A phenylalanine, set in a helix just beyond a pair of glutamates, marked the binding site on the target, an ABM domain-containing protein. The binder was a helical minibinder of 83 residues. All complex structures were predicted, and all effects on binding were inferred from those models rather than measured.

Target sequence: MAVVMTFVWPEITPELYDTARKRVRWEDESPDGCVLHAAWFTADGLNVLDIWESEEHFARFIAGRIEPVLKGELGVKSDPQPEFFPLHRRFVAPGVSGAA

Starting binder sequence: MSAAARRYLRRLPSGEAREIFARAYERLRERIRELGPDVPKEELVEYLAKDVEELGGEPDEEQLRVLVYFAWMEITRAIRRAR

Computed backbone of the complex, before any changes:
Amino acid sequence: MAVVMTFVWPEITPELYDTARKRVRWEDESPDGCVLHAAWFTADGLNVLDIWESEEHFARFIAGRIEPVLKGELGVKSDPQPEFFPLHRRFVAPGVSGAA
Amino acid sequence: MSAAARRYLRRLPSGEAREIFARAYERLRERIRELGPDVPKEELVEYLAKDVEELGGEPDEEQLRVLVYFAWMEITRAIRRAR
């Protein structure tokens, strides 16, 4: 069952996010089961909204590709606390590009 | 054990492997409770690998990292809810 996932990650700045994006290359080598990724910043830090085919797909991606870069290479100390919800319905307007 | 972790373990290739990893997973959860949420996940990966080997299983790095992540998430959520 596809899931909607959200978290807030105070430690991640726009600069750290962009560095991680370049190193992990998740737009060029999209992870298995990733359906949608949106990220924005507030006073509370990085905010993420994802849709994944399963919680397992997210866990494989975060543990296998994200954490080695963020914790191993970039010195990030904290972790986000993702919340998962069953996906009820997904709609993407026609003509929307997947590229960002 | 979370539903996600249970589902992951069900996909292991044999009933013996599933039992070994399920037992090791429960011990891992207790270890995280003892050490607290700030324990480095690499330390937990090493702990889980050793325990799986002692139980007669074959540790695989991807499996270990995924299970450590599930256990860590499970316990840290429980700690937050208790506050």

Substitutions always refer to the binder, and each variant was built from and compared with the best design so far.

## Round 1

K41Y and R80S were made together. K41, in helix 3, formed salt bridges with target E67 and D79, and R80, in helix 4, rested against target Q81. Predicted binding was much weaker, and the starting design was retained. The variant could not be placed reliably on the target. Removing the positive charge between the acidic residues was a plausible cause, although R80S may have contributed.

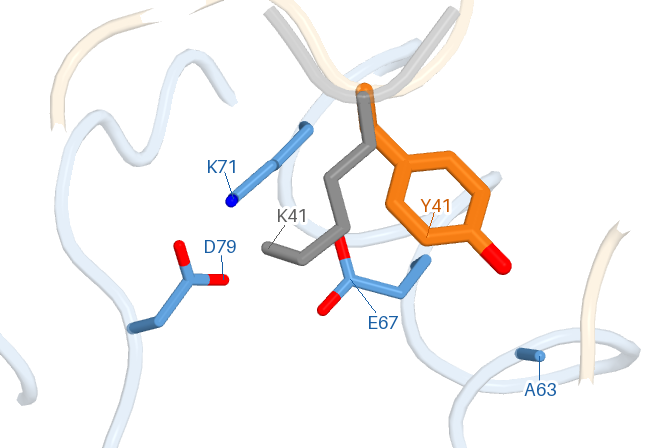
K41Y near target A63, E67, K71 and D79, with the old side chain in gray, the new one in orange and target residues in blue. In every panel, a dashed line is a polar contact in that particular model; the text counts only contacts that most of the models share.

## Round 2

This round combined K41E, R65D and T76V. K41 held the same salt bridges, R65 grazed target A63, and T76 hydrogen-bonded to target Q81. The variant was a far poorer predicted binder and was discarded. Its position on the target was uncertain. Glutamate would probably repel the acidic partners of K41, and valine cannot make the side-chain hydrogen bond of threonine.

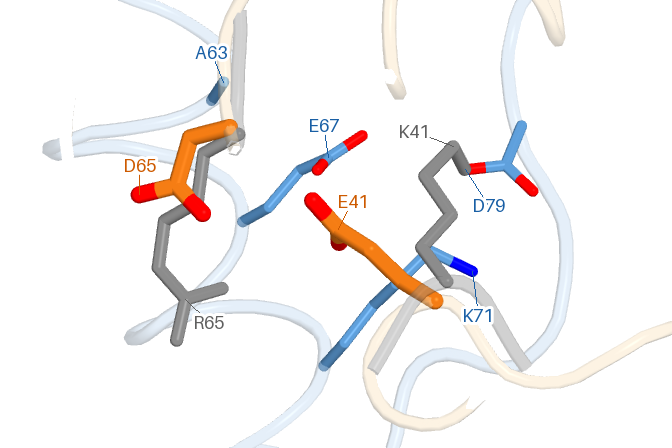
K41E and R65D, laid onto the earlier design's pose, near target A63, E67, K71 and D79.

## Round 3

D38G altered a loop residue with no persistent target contact. Predicted binding was essentially unchanged, and the substitution was not kept. Glycine also stayed clear of the target. The hydrogen bond from binder T76 to target Q81 disappeared, suggesting that it mattered little.

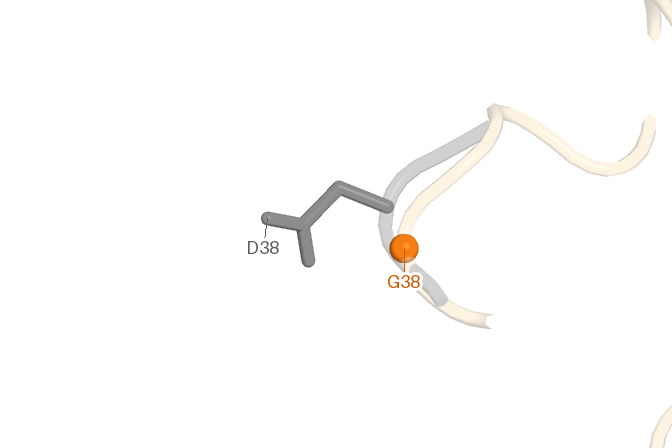
D38G, with no target residue close enough to be drawn.

## Round 4

E34A, K41R and F70L were introduced together. E34 lay off the interface, K41 bridged target E67 and D79, and F70, in helix 4, lay against target E56 and A59. The modelled interface improved greatly, making this the best design so far.

R41 preserved the salt bridges, A34 made no steady contact, and L70 touched A59 alone. In helix 1, binder A4 reached target E56, and R7 settled against target S54 and E56. Binder E62, T76 and R77 lost polar contacts with target R60, Q81 and P82, respectively. The smaller leucine may have let helix 1 approach, but this round could not separate the substitutions.

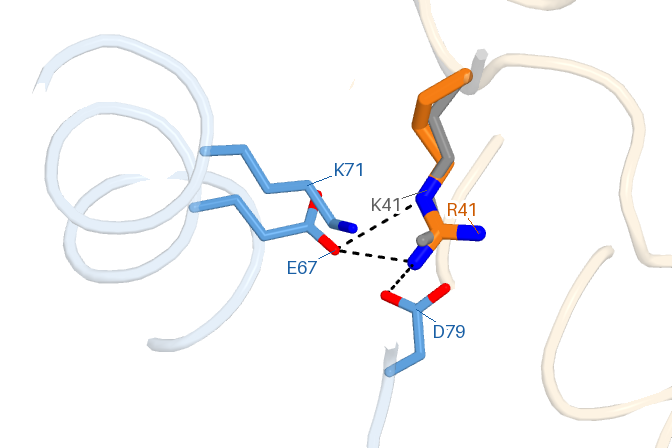
K41R beside target E67, K71 and D79.

## Round 5

V66W replaced a helix 4 valine that leaned on target R60. The variant was expected to be a much weaker binder and was set aside. No reliable binding arrangement emerged, probably because the large indole could not fit against the target helix.

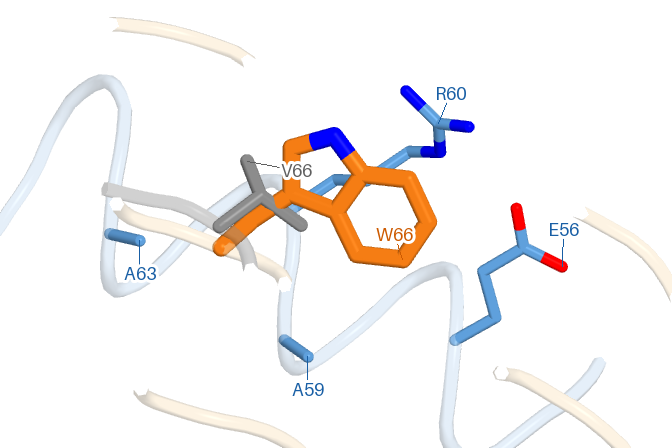
V66W near target E56, A59, R60 and A63.

## Round 6

The substitutions were R7K, Y69M and R80G. R7 touched target S54 and formed a salt bridge with E56, while Y69 covered target F58, A59, I62, A63 and E67. R80 hydrogen-bonded to target Q81 and the P82 backbone and paired with E83.

Predicted binding was weaker, so the round 4 design stood. K7 remained in contact but lacked the salt bridge, M69 no longer reached F58 or A63, and G80 made no lasting contact. Any of these losses could have been responsible.

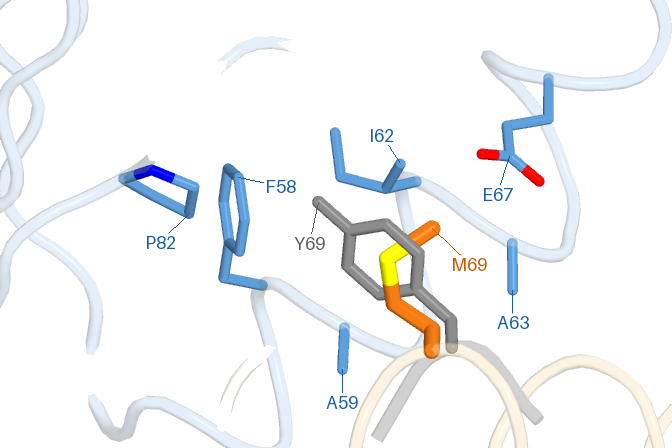
Y69M among target F58, A59, I62, A63, E67 and P82.

## Round 7

R65L was paired with R77K. R65 only brushed target A63, whereas R77 formed a salt bridge with target E55. The result was a poorer predicted binder and was not carried forward. Both new residues kept those contacts, but binder Y69 and M73 drew away from target F58. Looser hydrophobic packing may explain the decline, though its link to either substitution was unclear.

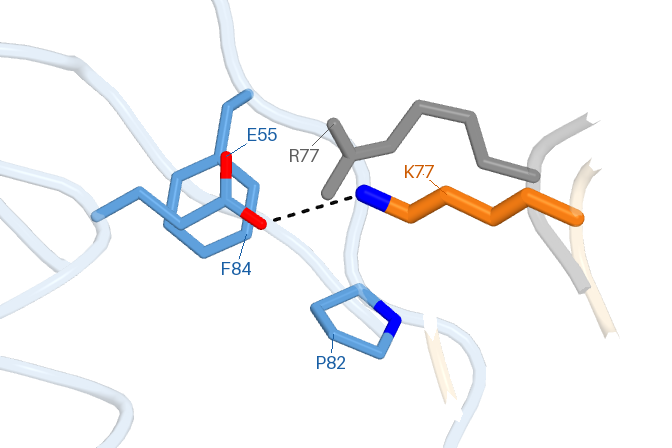
R77K near target E55, P82 and F84.

## Round 8

R7E and V66Y changed the arginine lying against target S54 and E56 and the valine next to target R60. The modelled interface deteriorated sharply, and both were dropped. Y66 spread across target E56, A59 and R60, but E7 lost contact, as did binder A4 and Y8 at the target's E55 and E56. Charge repulsion, tyrosine bulk or both probably displaced helix 1.

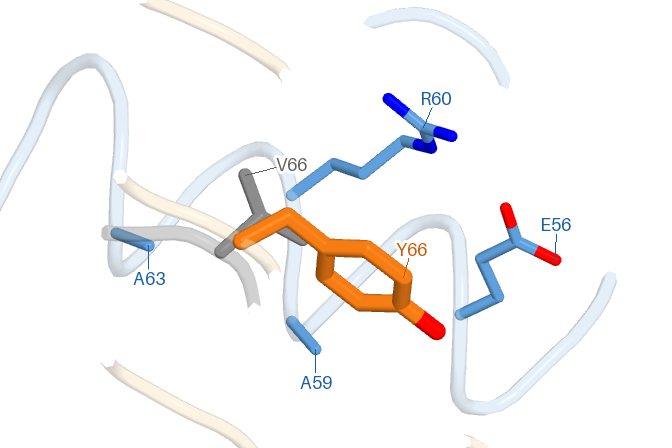
Y66 from V66Y, beside target E56, A59, R60 and A63.

## Round 9

R7E was next combined with L70N and R77Q. R7 and R77 formed salt bridges with target E56 and E55, respectively, and L70 sat on target A59. Predicted binding was far weaker, leaving the round 4 design in place. The model gave no dependable orientation. The variant had given up positive charge facing the glutamates and put a polar amide at a nonpolar contact, all plausibly costly.

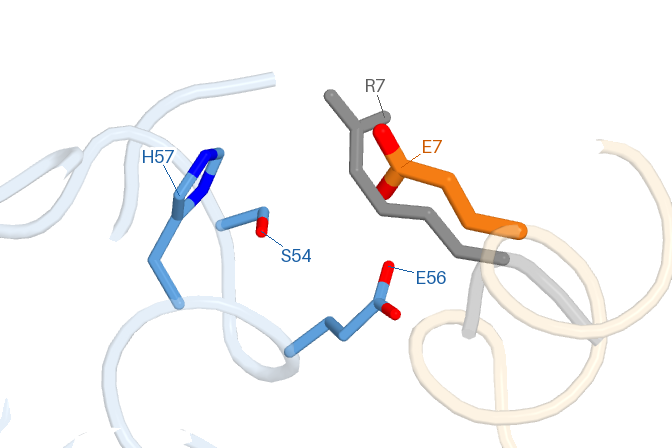
R7E near target S54, E56 and H57.

## Round 10

L70F alone restored the original phenylalanine where leucine touched target A59. This variant was expected to bind much more weakly and was rejected. F70 contacted target E55, E56 and A59, and the earlier polar contacts of binder E62 and R77 returned. However, binder A4 left target E56, and R7 no longer packed against S54 and E56. The reversal suggested that leucine accounted for much of the round 4 gain by leaving room for helix 1.

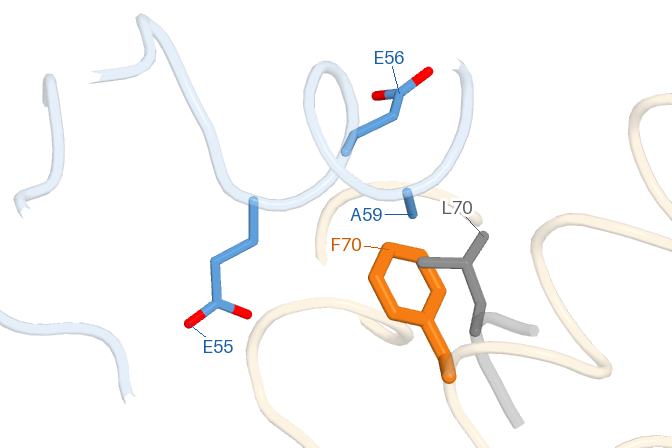
L70F against target E55, E56 and A59.

## Round 11

Y8L and R80K were tested together. Y8 rested on target E56 and R60, and R80 engaged target Q81, P82 and E83. The pair gave a much poorer predicted binder and was not retained. L8 kept only E56, and binder R7 lost its hold on target S54 and E56. K80 preserved the E83 salt bridge but not the hydrogen bonds, which may require the broader guanidinium group of arginine.

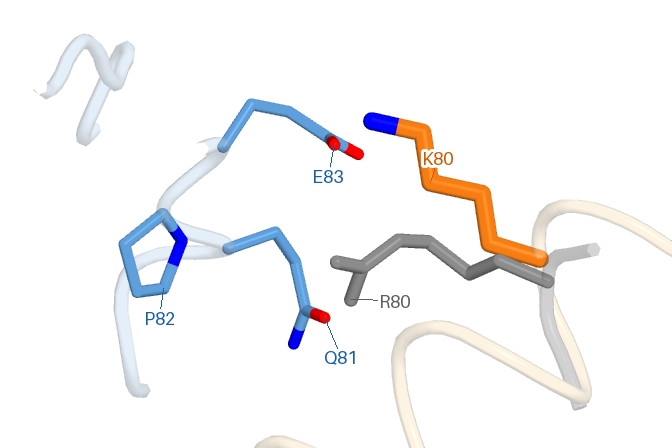
R80K beside target Q81, P82 and E83.

## Round 12

This round introduced M1D, E46Y and R65Y. Neither M1 nor E46 touched the target consistently, and R65 skimmed target A63. The modelled interface deteriorated markedly, and the variant was discarded. The tyrosines added no contacts, while D1 lay near the like-charged target E55. Binder A4, R7 and R11 lost packing against target E56, S54 and R60, respectively, so repulsion may have shifted helix 1.

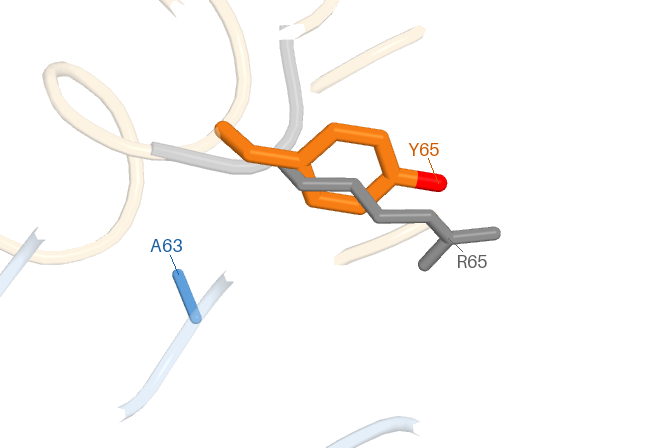
R65Y near target A63.

## Round 13

Q63H changed a helix 4 residue that had no stable target contact. Predicted binding was stronger, and the variant became the best design so far. Histidine likewise stayed off the target, so the contacts did not explain the gain.

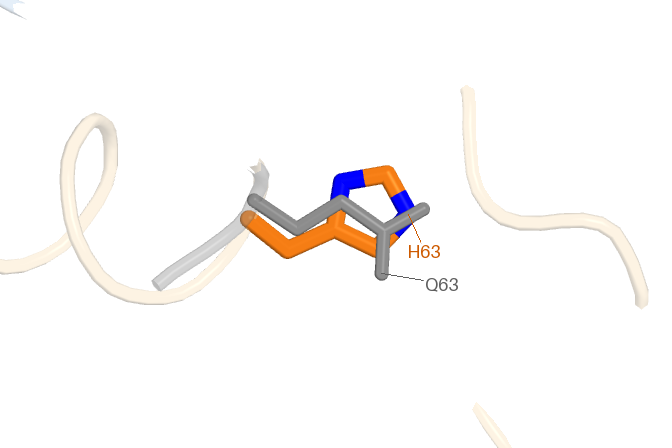
Q63H, with no target residue near enough to be shown.

## Round 14

R41M replaced the arginine bridging target E67 and D79, close to target K71. The variant was expected to be a far weaker binder, so R41 stayed. Methionine touched D79 without forming salt bridges, and binder R7 and Y69 lost contact with target S54 and A59, respectively. This single substitution indicated that positive charge was valuable here despite the neighbouring lysine, consistent with rounds 1 and 2.

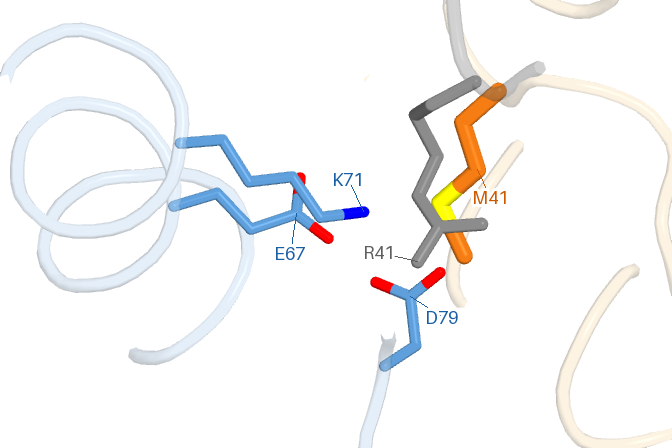
R41M near target E67, K71 and D79.

## Round 15

R65I, Y69W and L70V all fell in helix 4. R65 grazed target A63, Y69 lay over target F58, A59, I62 and E67, and L70 met target A59. Predicted binding was much weaker, and the round 13 design remained.

I65 made only glancing contacts, W69 exchanged E67 for A63, and V70 scarcely reached A59. Binder R7 gained a hydrogen bond to target S54, but W72 left target Q81, and M73 left target E55 and F58. A larger ring beside a shorter side chain may have unseated the helix.

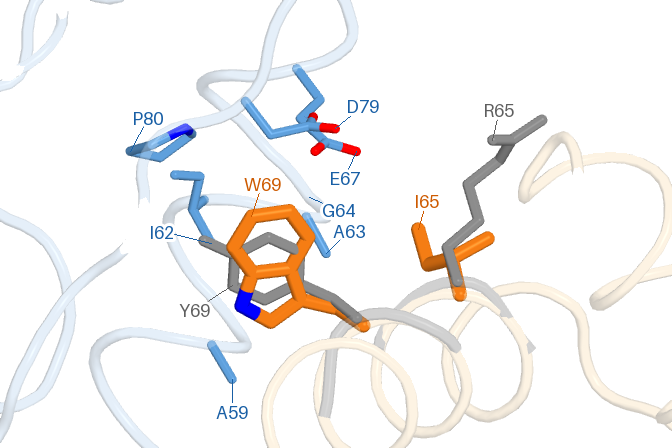
Y69W and R65I near target A59, I62, A63, G64, E67, D79 and P80.

## Round 16

R29L and V66T were made together. R29, in helix 2, was away from the interface, and V66 contacted target R60. The variant was a better predicted binder, and both substitutions were kept.

L29 remained off the target, while T66 touched both A59 and R60. Binder E62 regained its salt bridge with target R60 and L70 reached target E56, although A4, R7 and Y8 each lost some packing. Threonine may suit this tight, partly polar spot by adding a hydroxyl without bulk, but its effect was not separated from that of R29L.

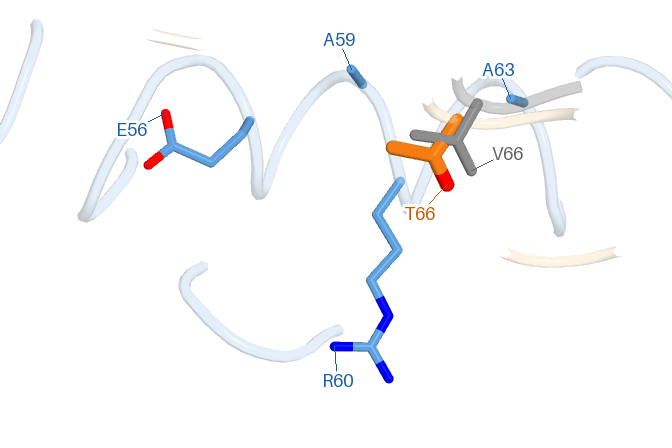
V66T beside target E56, A59, R60 and A63.

## What the predictions favored

The round 16 design was the best overall. It carried R29L, E34A, K41R, Q63H, V66T and F70L, had a confidently modelled interface, and was expected to bind much more strongly than the starting design.

Final binder sequence: MSAAARRYLRRLPSGEAREIFARAYERLLERIRALGPDVPREELVEYLAKDVEELGGEPDEEHLRTLVYLAWMEITRAIRRAR

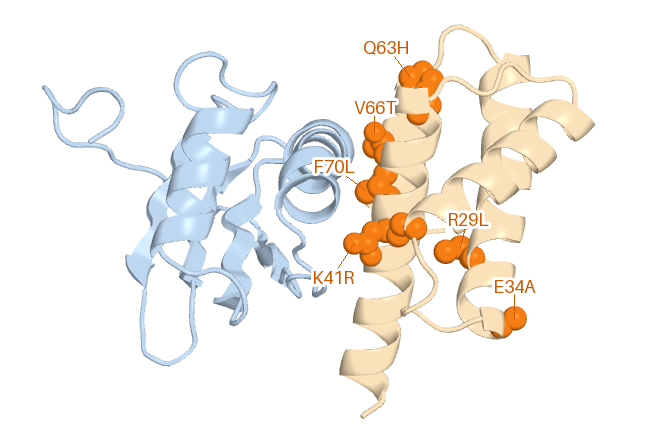
The final complex, with the target in pale blue, the binder in pale orange and side chains that differ from the start as orange spheres.

The predictions favored a closely fitted helix 4, with binder Y69 over target A59, I62 and E67, M73 against target F58, P82 and F84, and W72 on target D79 and Q81. Facing target A59 and R60, they preferred leucine at binder position 70 and a small side chain, threonine or valine, at position 66.

Around this core, the models favored arginines facing acidic target residues: R41 with E67 and D79, R7 with E56, R77 with E55, and R80 with E83 and the neighbouring Q81 and P82. The evidence was clearest for position 41, since the others were changed only in combination. The features to avoid were loss of positive charge at 41, aromatic bulk at 66 or 70 and, less certainly, acidic residues near target E55 and E56.